# Design review: a nanobody against a carrier domain

The target is the carrier domain-containing protein from Hyphomicrobiales. Residues are numbered sequentially along each chain.

Target sequence: MTDENLFEKVVDIINGEFPENDTEISRETIAEDVIGWDSMAHVSLIAMIEEAFDVRFSGAEIVNFENVGGLFEVLKEKLSKR

Starting nanobody, the first parent: QVQLQESGGGLVQAGGSLRLSCAASGHTISDLYMGWFRQAPGKEREFVGAIRAKRGRTSYADSVKDRFTISRDNAKNTVYLEMNNLKPEDTAVYYCAASSSPRGVLFLEKYYDYWGQGTQVTVSS

Computed backbone of the complex, before any changes:
């Protein structure tokens, strides 16, 4: 799976969790850019990503993602160590 | 209850094209995502592609990207899978599936609550 194909899957999960979103998701996207992405929705989104890719994020990772790119890079790291 | 019926399967030569249809009844599909999965003999069922309700966003398995196209016609309550440049490896039973919610992960079977009976696609070499 290429980096771009993996990123597309992450973007799909985000758009599925936030159906009101009308913006293009990029690596620079922050939660404030996406309608509905509050603290509770963030936790739900992370759980969906964990299930989709069979990975786990630490509590520190969950609260410290600055943007979608940061989430994506941590995901890639976890997938590379399987 | 949502009932799904696939049609359009058959035998086709490698390099050929087919269009599958999935007609839904019981509910409109305009607020649900719909997906296509396939199962070859002796293999696990695998994700092919899906289309979300809002904005018609699509997602595809890597193996079919750029060859398969999913579209929906909400007036006919129908989702289509246009398959081009078919290969023997595409031989499988193709299943249509629908969610009961606009939320979920498109490529995981557990997020689809309704399933069709499947239609056979056979690609000869």
């Amino acid at each position: 799976m290429t980096d771009e194909n993996l990123f597309e899957k992450v973007v799909d999960i985000i758009n599925g969790e936030f159906p009101e979103n009308d913006t293009e998701i990029s690596r620079e996207t922050i939660a404030e850019d996406v309608i509905g992405w509050d603290s509770m929705a963030h936790v739900s989104l992370i759980a969906m990503i964990e299930e989709a890719f069979d990975v786990r994020f630490s509590g520190a990772e969950i609260v410290n993602f600055e943007n979608v790119g940061g989430l994506f890079e941590v995901l890639k790291e976890k997938l590379s160590k399987r | 209850q949502v009932q799904l019926q696939e049609s359009g399967g058959g035998l086709v030569q490698a390099g050929g094209s087919l269009r599958l249809s999935c007609a839904a009844s019981g509910h409109t599909i305009s607020d649900l995502y719909m997906g296509w999965f396939r199962q070859a003999p002796g293999k696990e069922r695998e994700f092919v592609g899906a289309i979300r309700a809002k904005r018609g966003r699509t997602s595809y398995a890597d193996s079919v990207k750029d060859r398969f196209t999913i579209s929906r016609d909400n007036a006919k309550n129908t989702v289509y899978l246009e398959m081009n440049n078919l290969k023997p490896e595409d031989t499988a039973v193709y299943y249509c599936a629908a969610s009961s919610s606009p939320r979920g992960v498109l490529f995981l079977e557990k997020y689809y609550d309704y399933w069709g009976q499947g239609t056979q696609v056979t690609v000869s070499s």

Structures and binding outcomes alike are computed, the latter by a model that judges predicted interfaces; nothing here was measured.

## CDR2 beside the loop at P19–D22

The first candidate carried K54R and R57S, both in the binder's CDR2. Due to these substitutions, the interaction was predicted to be essentially undisturbed, and the parent was kept. K54 had rested against target P19 and formed a salt bridge with E20. R54 stayed on P19 but exchanged the salt bridge for a hydrogen bond to P19's backbone. R57 had lain against N15, whereas S57 reached nothing steadily. R55 also gained a hydrogen bond to the backbone of T23. Perhaps these gains and losses roughly cancelled.

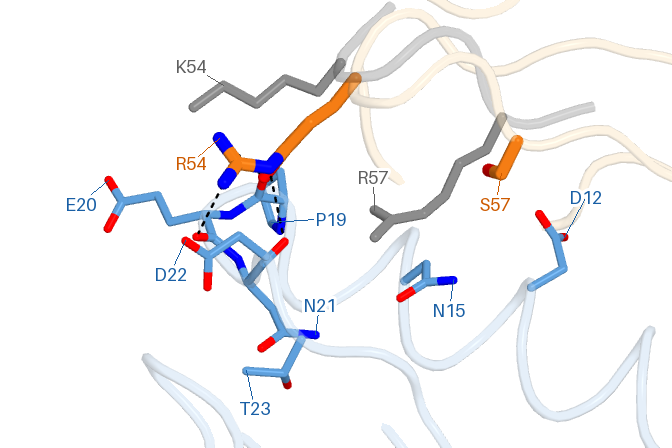
K54R and R57S in close-up, with the old side chains gray, the new ones orange and the target's residues, including N15, P19 and E20, blue. Here and below, any dashes link polar atoms that lie close in one sampled model; some don't hold up in repeat predictions, and the text doesn't count them.

## CDR3 against the helices

Against the target, V105Y with K110A made for a far worse binder by prediction, so the parent stayed. Both positions are in CDR3. V105 had packed against I13 and A52, while K110 lay along E51 and paired with its charge. With the variant, the model could not settle on a dependable placement, so no new contacts can be read. Alanine cannot replace lysine's charge, and tyrosine is much bulkier than valine; either change may have hurt, and the pair does not separate them.

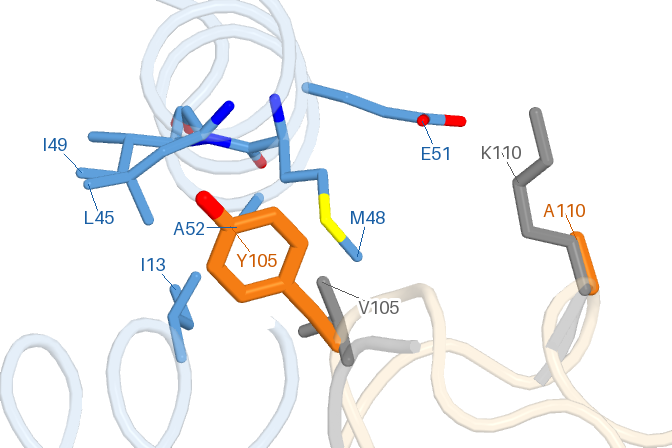
V105Y and K110A, laid onto the earlier design's pose, near target residues I13, E51 and A52.

It is R55L in CDR2 and F107M in CDR3 whose predicted consequences come next: binding worsened greatly, and the parent was retained. R55 had made a hydrogen bond to the backbone of N21 and packed against D22. F107 had sat among K9, A52 and F53. The candidate's binding position was too uncertain to show what replaced these contacts. Leucine lacks arginine's positive charge, a plausible handicap beside D22, but the loss of the aromatic ring at 107 may matter as much.

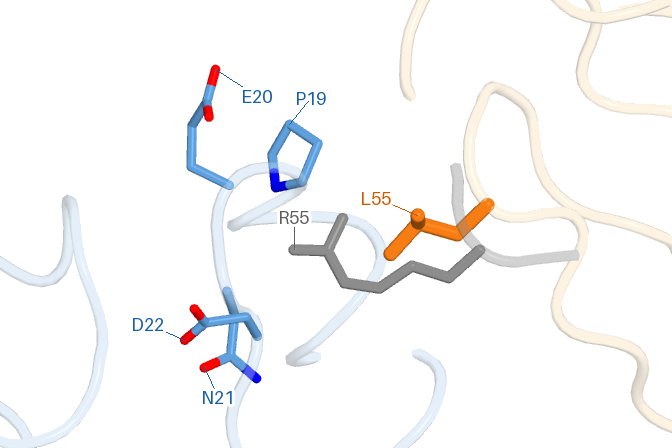
R55L, laid onto the earlier design's pose, near target residues P19, E20, N21 and D22.

Change: L106H and F107L, neighbors in CDR3. Predicted effect on the binder's hold on the target: much looser, so neither went forward. L106 had packed against D12, and F107 against K9, A52 and F53. No trustworthy arrangement emerged for the new side chains. Leucine is still greasy but has no aromatic ring, which may be what the pocket around F53 missed; the change at 106 clouds that reading.

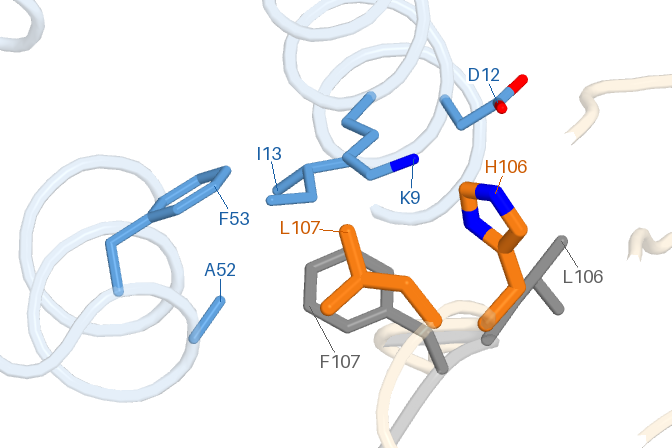
L106H and F107L near target residues K9, D12, A52 and F53.

## N15, D12 and the two loops that meet them

The variant with R57K in CDR2 and Y111R in CDR3 was predicted to engage the target far less strongly than the parent did, and the parent stood. R57 had lain against N15. Y111 had packed on M48 and E51 and given E51 a hydrogen bond. The model lost confidence in where the binder sat, leaving the new contacts unknown. Since R57K keeps the positive charge, the loss of an aromatic side chain beside M48 is the likelier trouble, though the pair leaves this unproven.

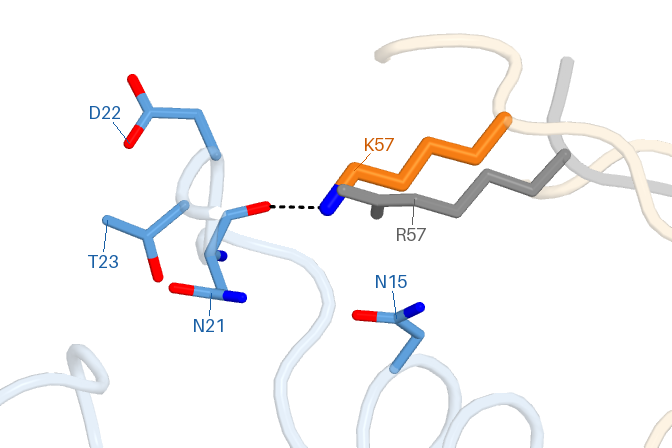
R57K near target residues N15, N21, D22 and T23.

Next came R57H in CDR2 with L106S in CDR3. Due to this pair, the interaction was predicted to be reinforced, and the candidate became the new parent. H57 kept R57's contact with N15. At 106, leucine's packing against D12 gave way to a hydrogen bond from serine, and S59 now packed on D12 too. In exchange, V105 lost I13 and Y111 lost its packing on E51. A small polar side chain probably suits acidic D12 better than a greasy one, but the contribution of H57 was not isolated.

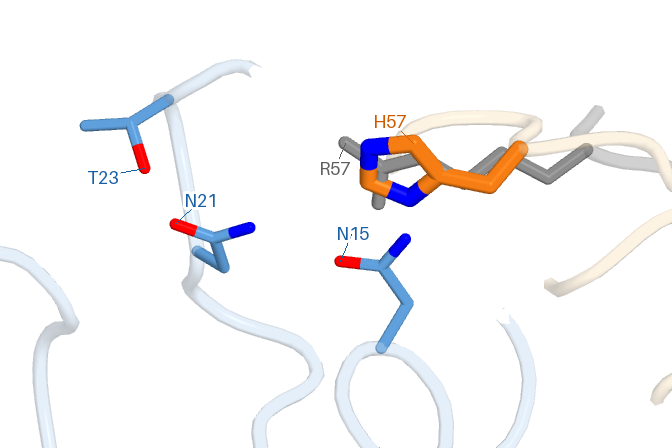
R57H near target residues N15, N21 and T23.

Against the target, S106R with F107L made for a far worse binder in the predictions; the parent was unchanged. Both substitutions were in CDR3. S106 had held D12 by a hydrogen bond, and F107 had packed on K9, I13 and F53. The variant's pose could not be relied on. Arginine's charge should be compatible with D12, so charge alone does not explain the result; arginine's size or the missing ring at 107 could.

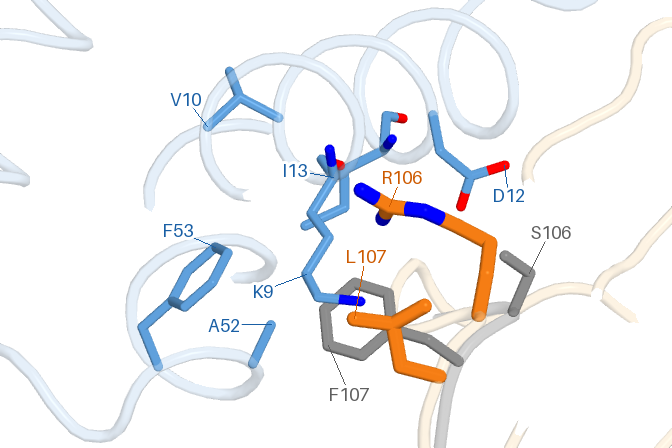
S106R and F107L, laid onto the earlier design's pose, near target residues K9, D12, I13 and F53.

It is F107M and Y111H, both in CDR3, whose consequences were computed next: binding worsened by a wide margin, and the parent remained. F107 had packed on K9, I13 and F53, while Y111 had kept a hydrogen bond to E51. Nothing firm can be said of the contacts afterward, because the predicted placement was unreliable. Methionine is greasy but not aromatic, and histidine is smaller and more polar than tyrosine. Either may have weakened the packing against the helices.

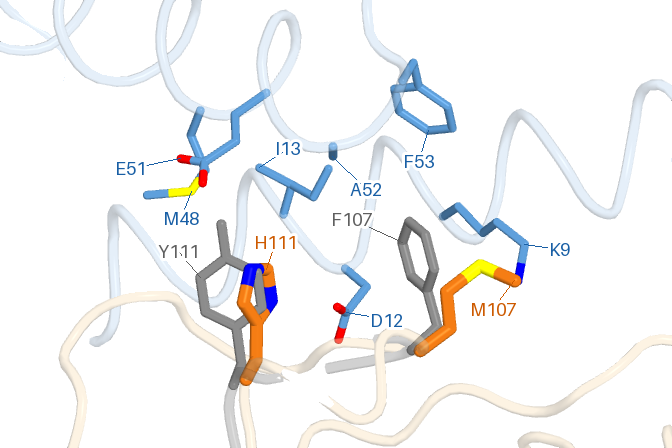
F107M and Y111H, laid onto the earlier design's pose, near target residues K9, I13, M48, E51 and F53.

Change: R55H and S59Y, both in CDR2. Expected effect on the binder's hold on the target: much looser, and the parent was kept. R55 had only grazed the loop from P19 to D22 in this parent, while S59 had packed against D12. Neither new side chain could be placed with confidence. Tyrosine is far larger than serine and may have crowded D12, though histidine's weaker positive charge beside an acidic loop is another possible cause.

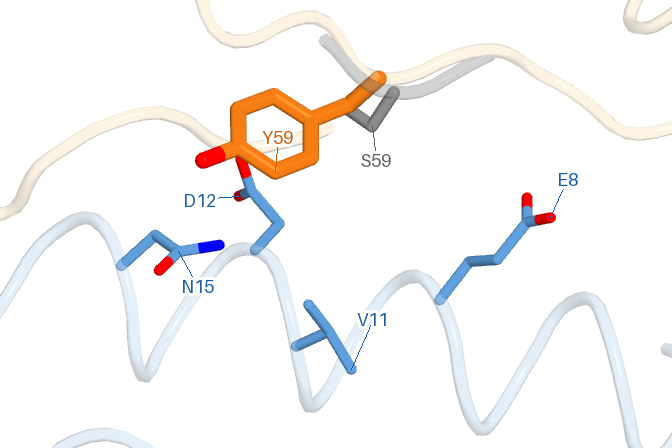
S59Y, laid onto the earlier design's pose, near target residues E8, V11, D12 and N15.

## The CDR3 positions facing E17, M48 and E51

The variant with R103S and Y111F was predicted to engage the target more strongly than the parent did, and it became the new parent. R103 had formed a salt bridge with E17 and a hydrogen bond to S44; S103 merely packed on E17. Y111 had given E51 a hydrogen bond; F111 packed on M48 and E51 instead. Elsewhere, R52 gained packing and S59 a hydrogen bond, both at D12, while F107 lost I13. The greasier ring may suit M48, but losing a salt bridge is not an obvious benefit, and the contacts do not settle which substitution helped.

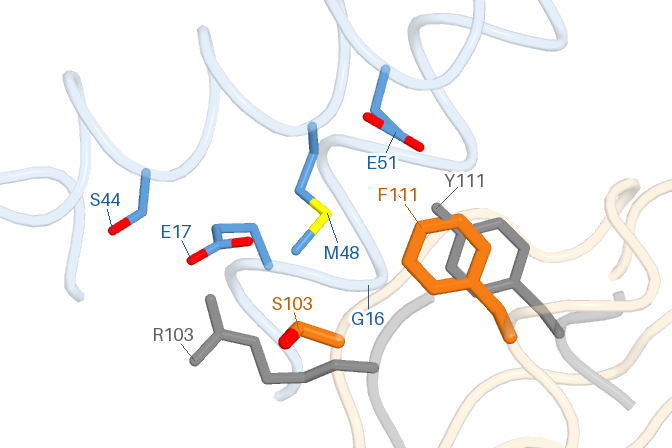
R103S and Y111F near target residues E17, S44, M48 and E51.

Due to S103R and V105I, both in CDR3, the interaction was predicted to be undermined, plainly but not drastically, and the parent stayed. R103 restored the salt bridge with E17 and the hydrogen bond to S44. I105 kept V105's packing on M48 and A52 and added E51. Meanwhile, R52 lost its packing on D12 and F111 its packing on M48. Those losses may have outweighed the local gains: a salt bridge regained at 103 did not ensure a better binder.

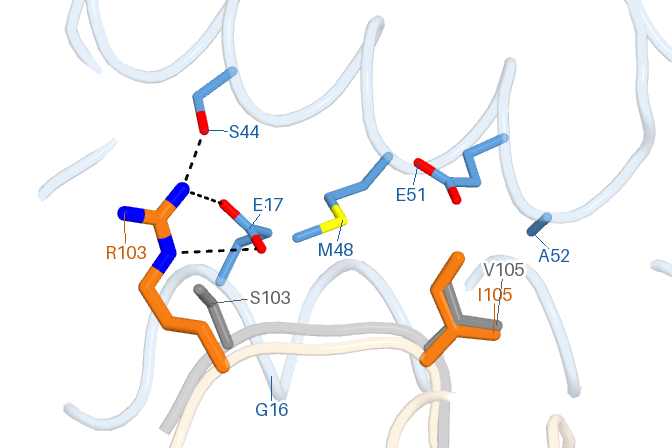
S103R and V105I near target residues E17, S44, M48, E51 and A52.

Against the target, V105I with F107Q made for a far worse binder, according to the model, and was set aside. V105 had packed on M48 and A52, and F107 on K9 and F53. The complex was no longer predicted firmly enough to compare contacts. Isoleucine had kept its packing in the previous candidate, so F107Q is the stronger suspect: glutamine puts a polar side chain where a greasy ring had been.

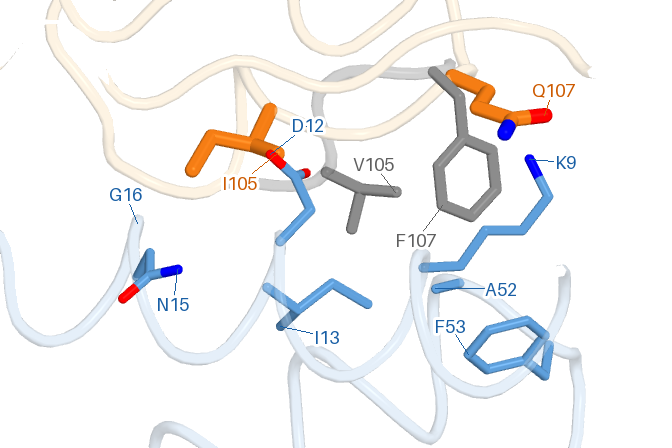
V105I and F107Q, laid onto the earlier design's pose, near target residues K9, I13, A52 and F53.

It is S103R with V105E whose modelled consequences follow: binding worsened severely, and the parent held its place. S103 had packed on E17, and V105 on M48 and A52. The new interface could not be resolved. S103R had also accompanied V105I, with a much milder loss, so the comparison points to glutamate itself. A negative charge is probably ill suited to the greasy surface of M48 and A52, with acidic E51 close by.

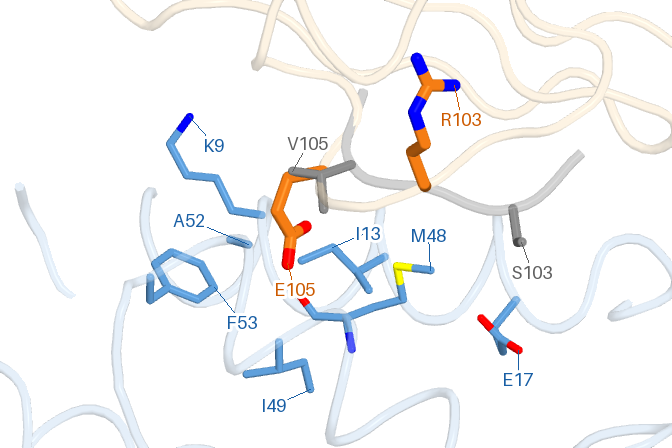
S103R and V105E, laid onto the earlier design's pose, near target residues E17, M48 and A52.

## CDR2 across D12 and E20

Change: R52N in CDR2 and P102Y in CDR3. Predicted effect on the binder's hold on the target: much looser, with the parent retained. R52 had been a major anchor, with a salt bridge to D12, a hydrogen bond to its backbone, and packing on D12 and G16. P102 had made only slight contact with G16. The candidate had no dependable pose. Asparagine cannot form arginine's salt bridge, which probably accounts for much of the loss, although the bulk of Y102 may have contributed.

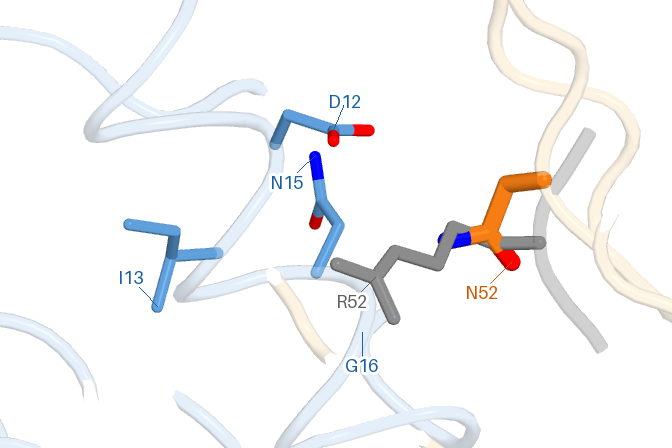
R52N near target residues D12, I13, N15 and G16.

The variant with R55S in CDR2 and F107N in CDR3 was predicted to engage the target far less strongly than the parent did, and it was not adopted. R55 had made a hydrogen bond to the backbone of E20 and packed on D22; F107 had packed on K9 and F53. Where the substituted residues would sit remained unclear. Serine is short and uncharged, and asparagine is polar without a ring, so each gave up something its site had used.

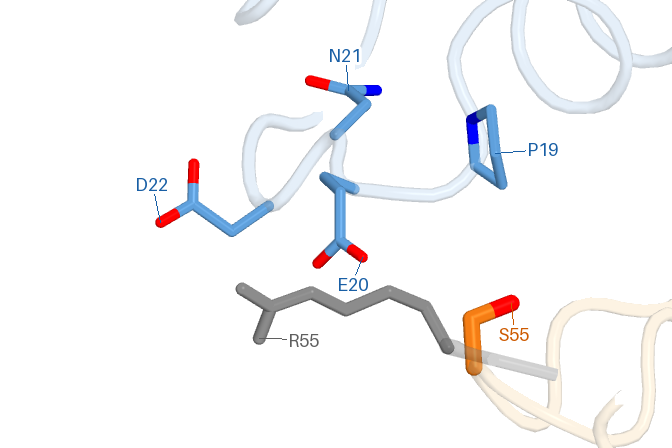
R55S, laid onto the earlier design's pose, near target residues P19, E20, N21 and D22.

Next were R55K and S59N, both in CDR2. Due to them, the interaction was predicted to be reinforced, and this candidate became the parent. K55 packed on E20 in place of R55's backbone hydrogen bond there and its packing on D22. N59 kept both the hydrogen bond and the packing that S59 had made with D12. Around them, R52 added N15, V105 regained I13, and the backbone of Y60 made a hydrogen bond to N5, while S103 lost its packing on E17. Lysine preserves the positive charge near E20, a likely reason the change was tolerated; the separate effects are unknown.

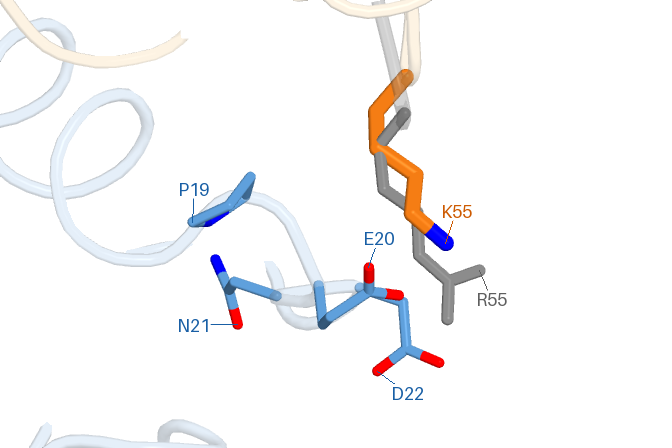
R55K near target residues P19, E20, N21 and D22.

Against the target, K54L in CDR2 with F111L in CDR3 made for a far worse binder in the computed ranking, and the parent was kept. K54 had held E20 through a salt bridge, and F111 had packed on M48 and E51. The model offered no reliable view of the replacements. Leucine cannot pair with E20's charge, and at 111 it lacks the aromatic ring; the two losses cannot be told apart.

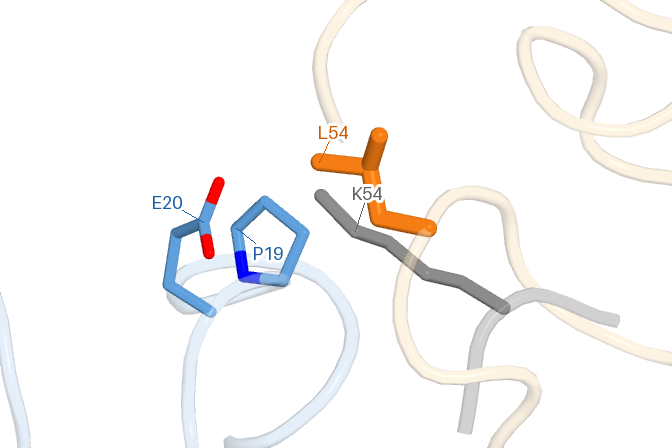
K54L near target residues P19 and E20.

The best design overall was therefore the parent carrying K55, H57, N59, S103, S106 and F111, predicted to bind far better than the starting nanobody: QVQLQESGGGLVQAGGSLRLSCAASGHTISDLYMGWFRQAPGKEREFVGAIRAKKGHTNYADSVKDRFTISRDNAKNTVYLEMNNLKPEDTAVYYCAASSSPSGVSFLEKFYDYWGQGTQVTVSS

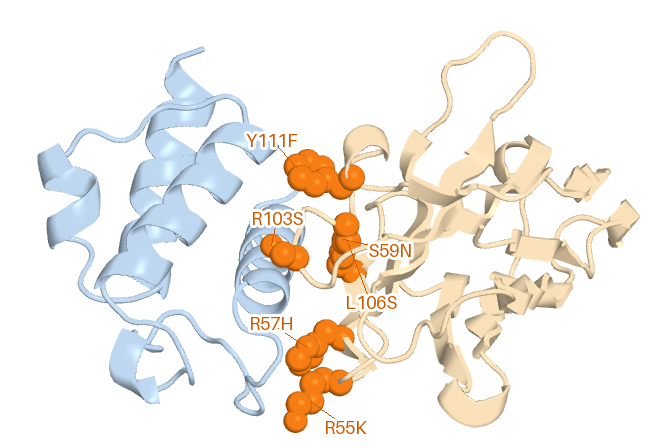
The whole final complex, with the target pale blue, the binder pale orange and the side chains that differ from the start shown as orange spheres.

## What this target wants from a binder

The predictions favor a binder that meets the target's acidic residues with positive charge from CDR2 and its greasy helix surface with rings and a compact aliphatic residue from CDR3.

In CDR2, R52 is best kept for D12. Position 54 tolerated arginine in place of lysine, but leucine appeared only in a much weaker pair. At 55, lysine was accepted, while leucine, histidine and serine each came with large losses. Asparagine at 59 served D12 well; tyrosine there is a risk. Position 57 looks more permissive, with histidine part of an improvement.

In CDR3, F107 deserves the most caution: every replacement tried, whether greasy or polar, coincided with a large predicted loss, though always beside another substitution. Position 111 favors a large aromatic residue, phenylalanine or tyrosine, over arginine, histidine or leucine. Position 105 calls for a compact greasy side chain, and glutamate should be avoided. Serine at 106 suits D12. Serine at 103 is part of the best design even though arginine can form a salt bridge with E17, a reminder that one added contact does not guarantee a stronger interface. K110 pairs with E51 and is prudent to keep, although its only replacement was tested alongside V105Y.

Because nearly all of these lessons come from paired substitutions, testing the changes singly would be the most useful next step.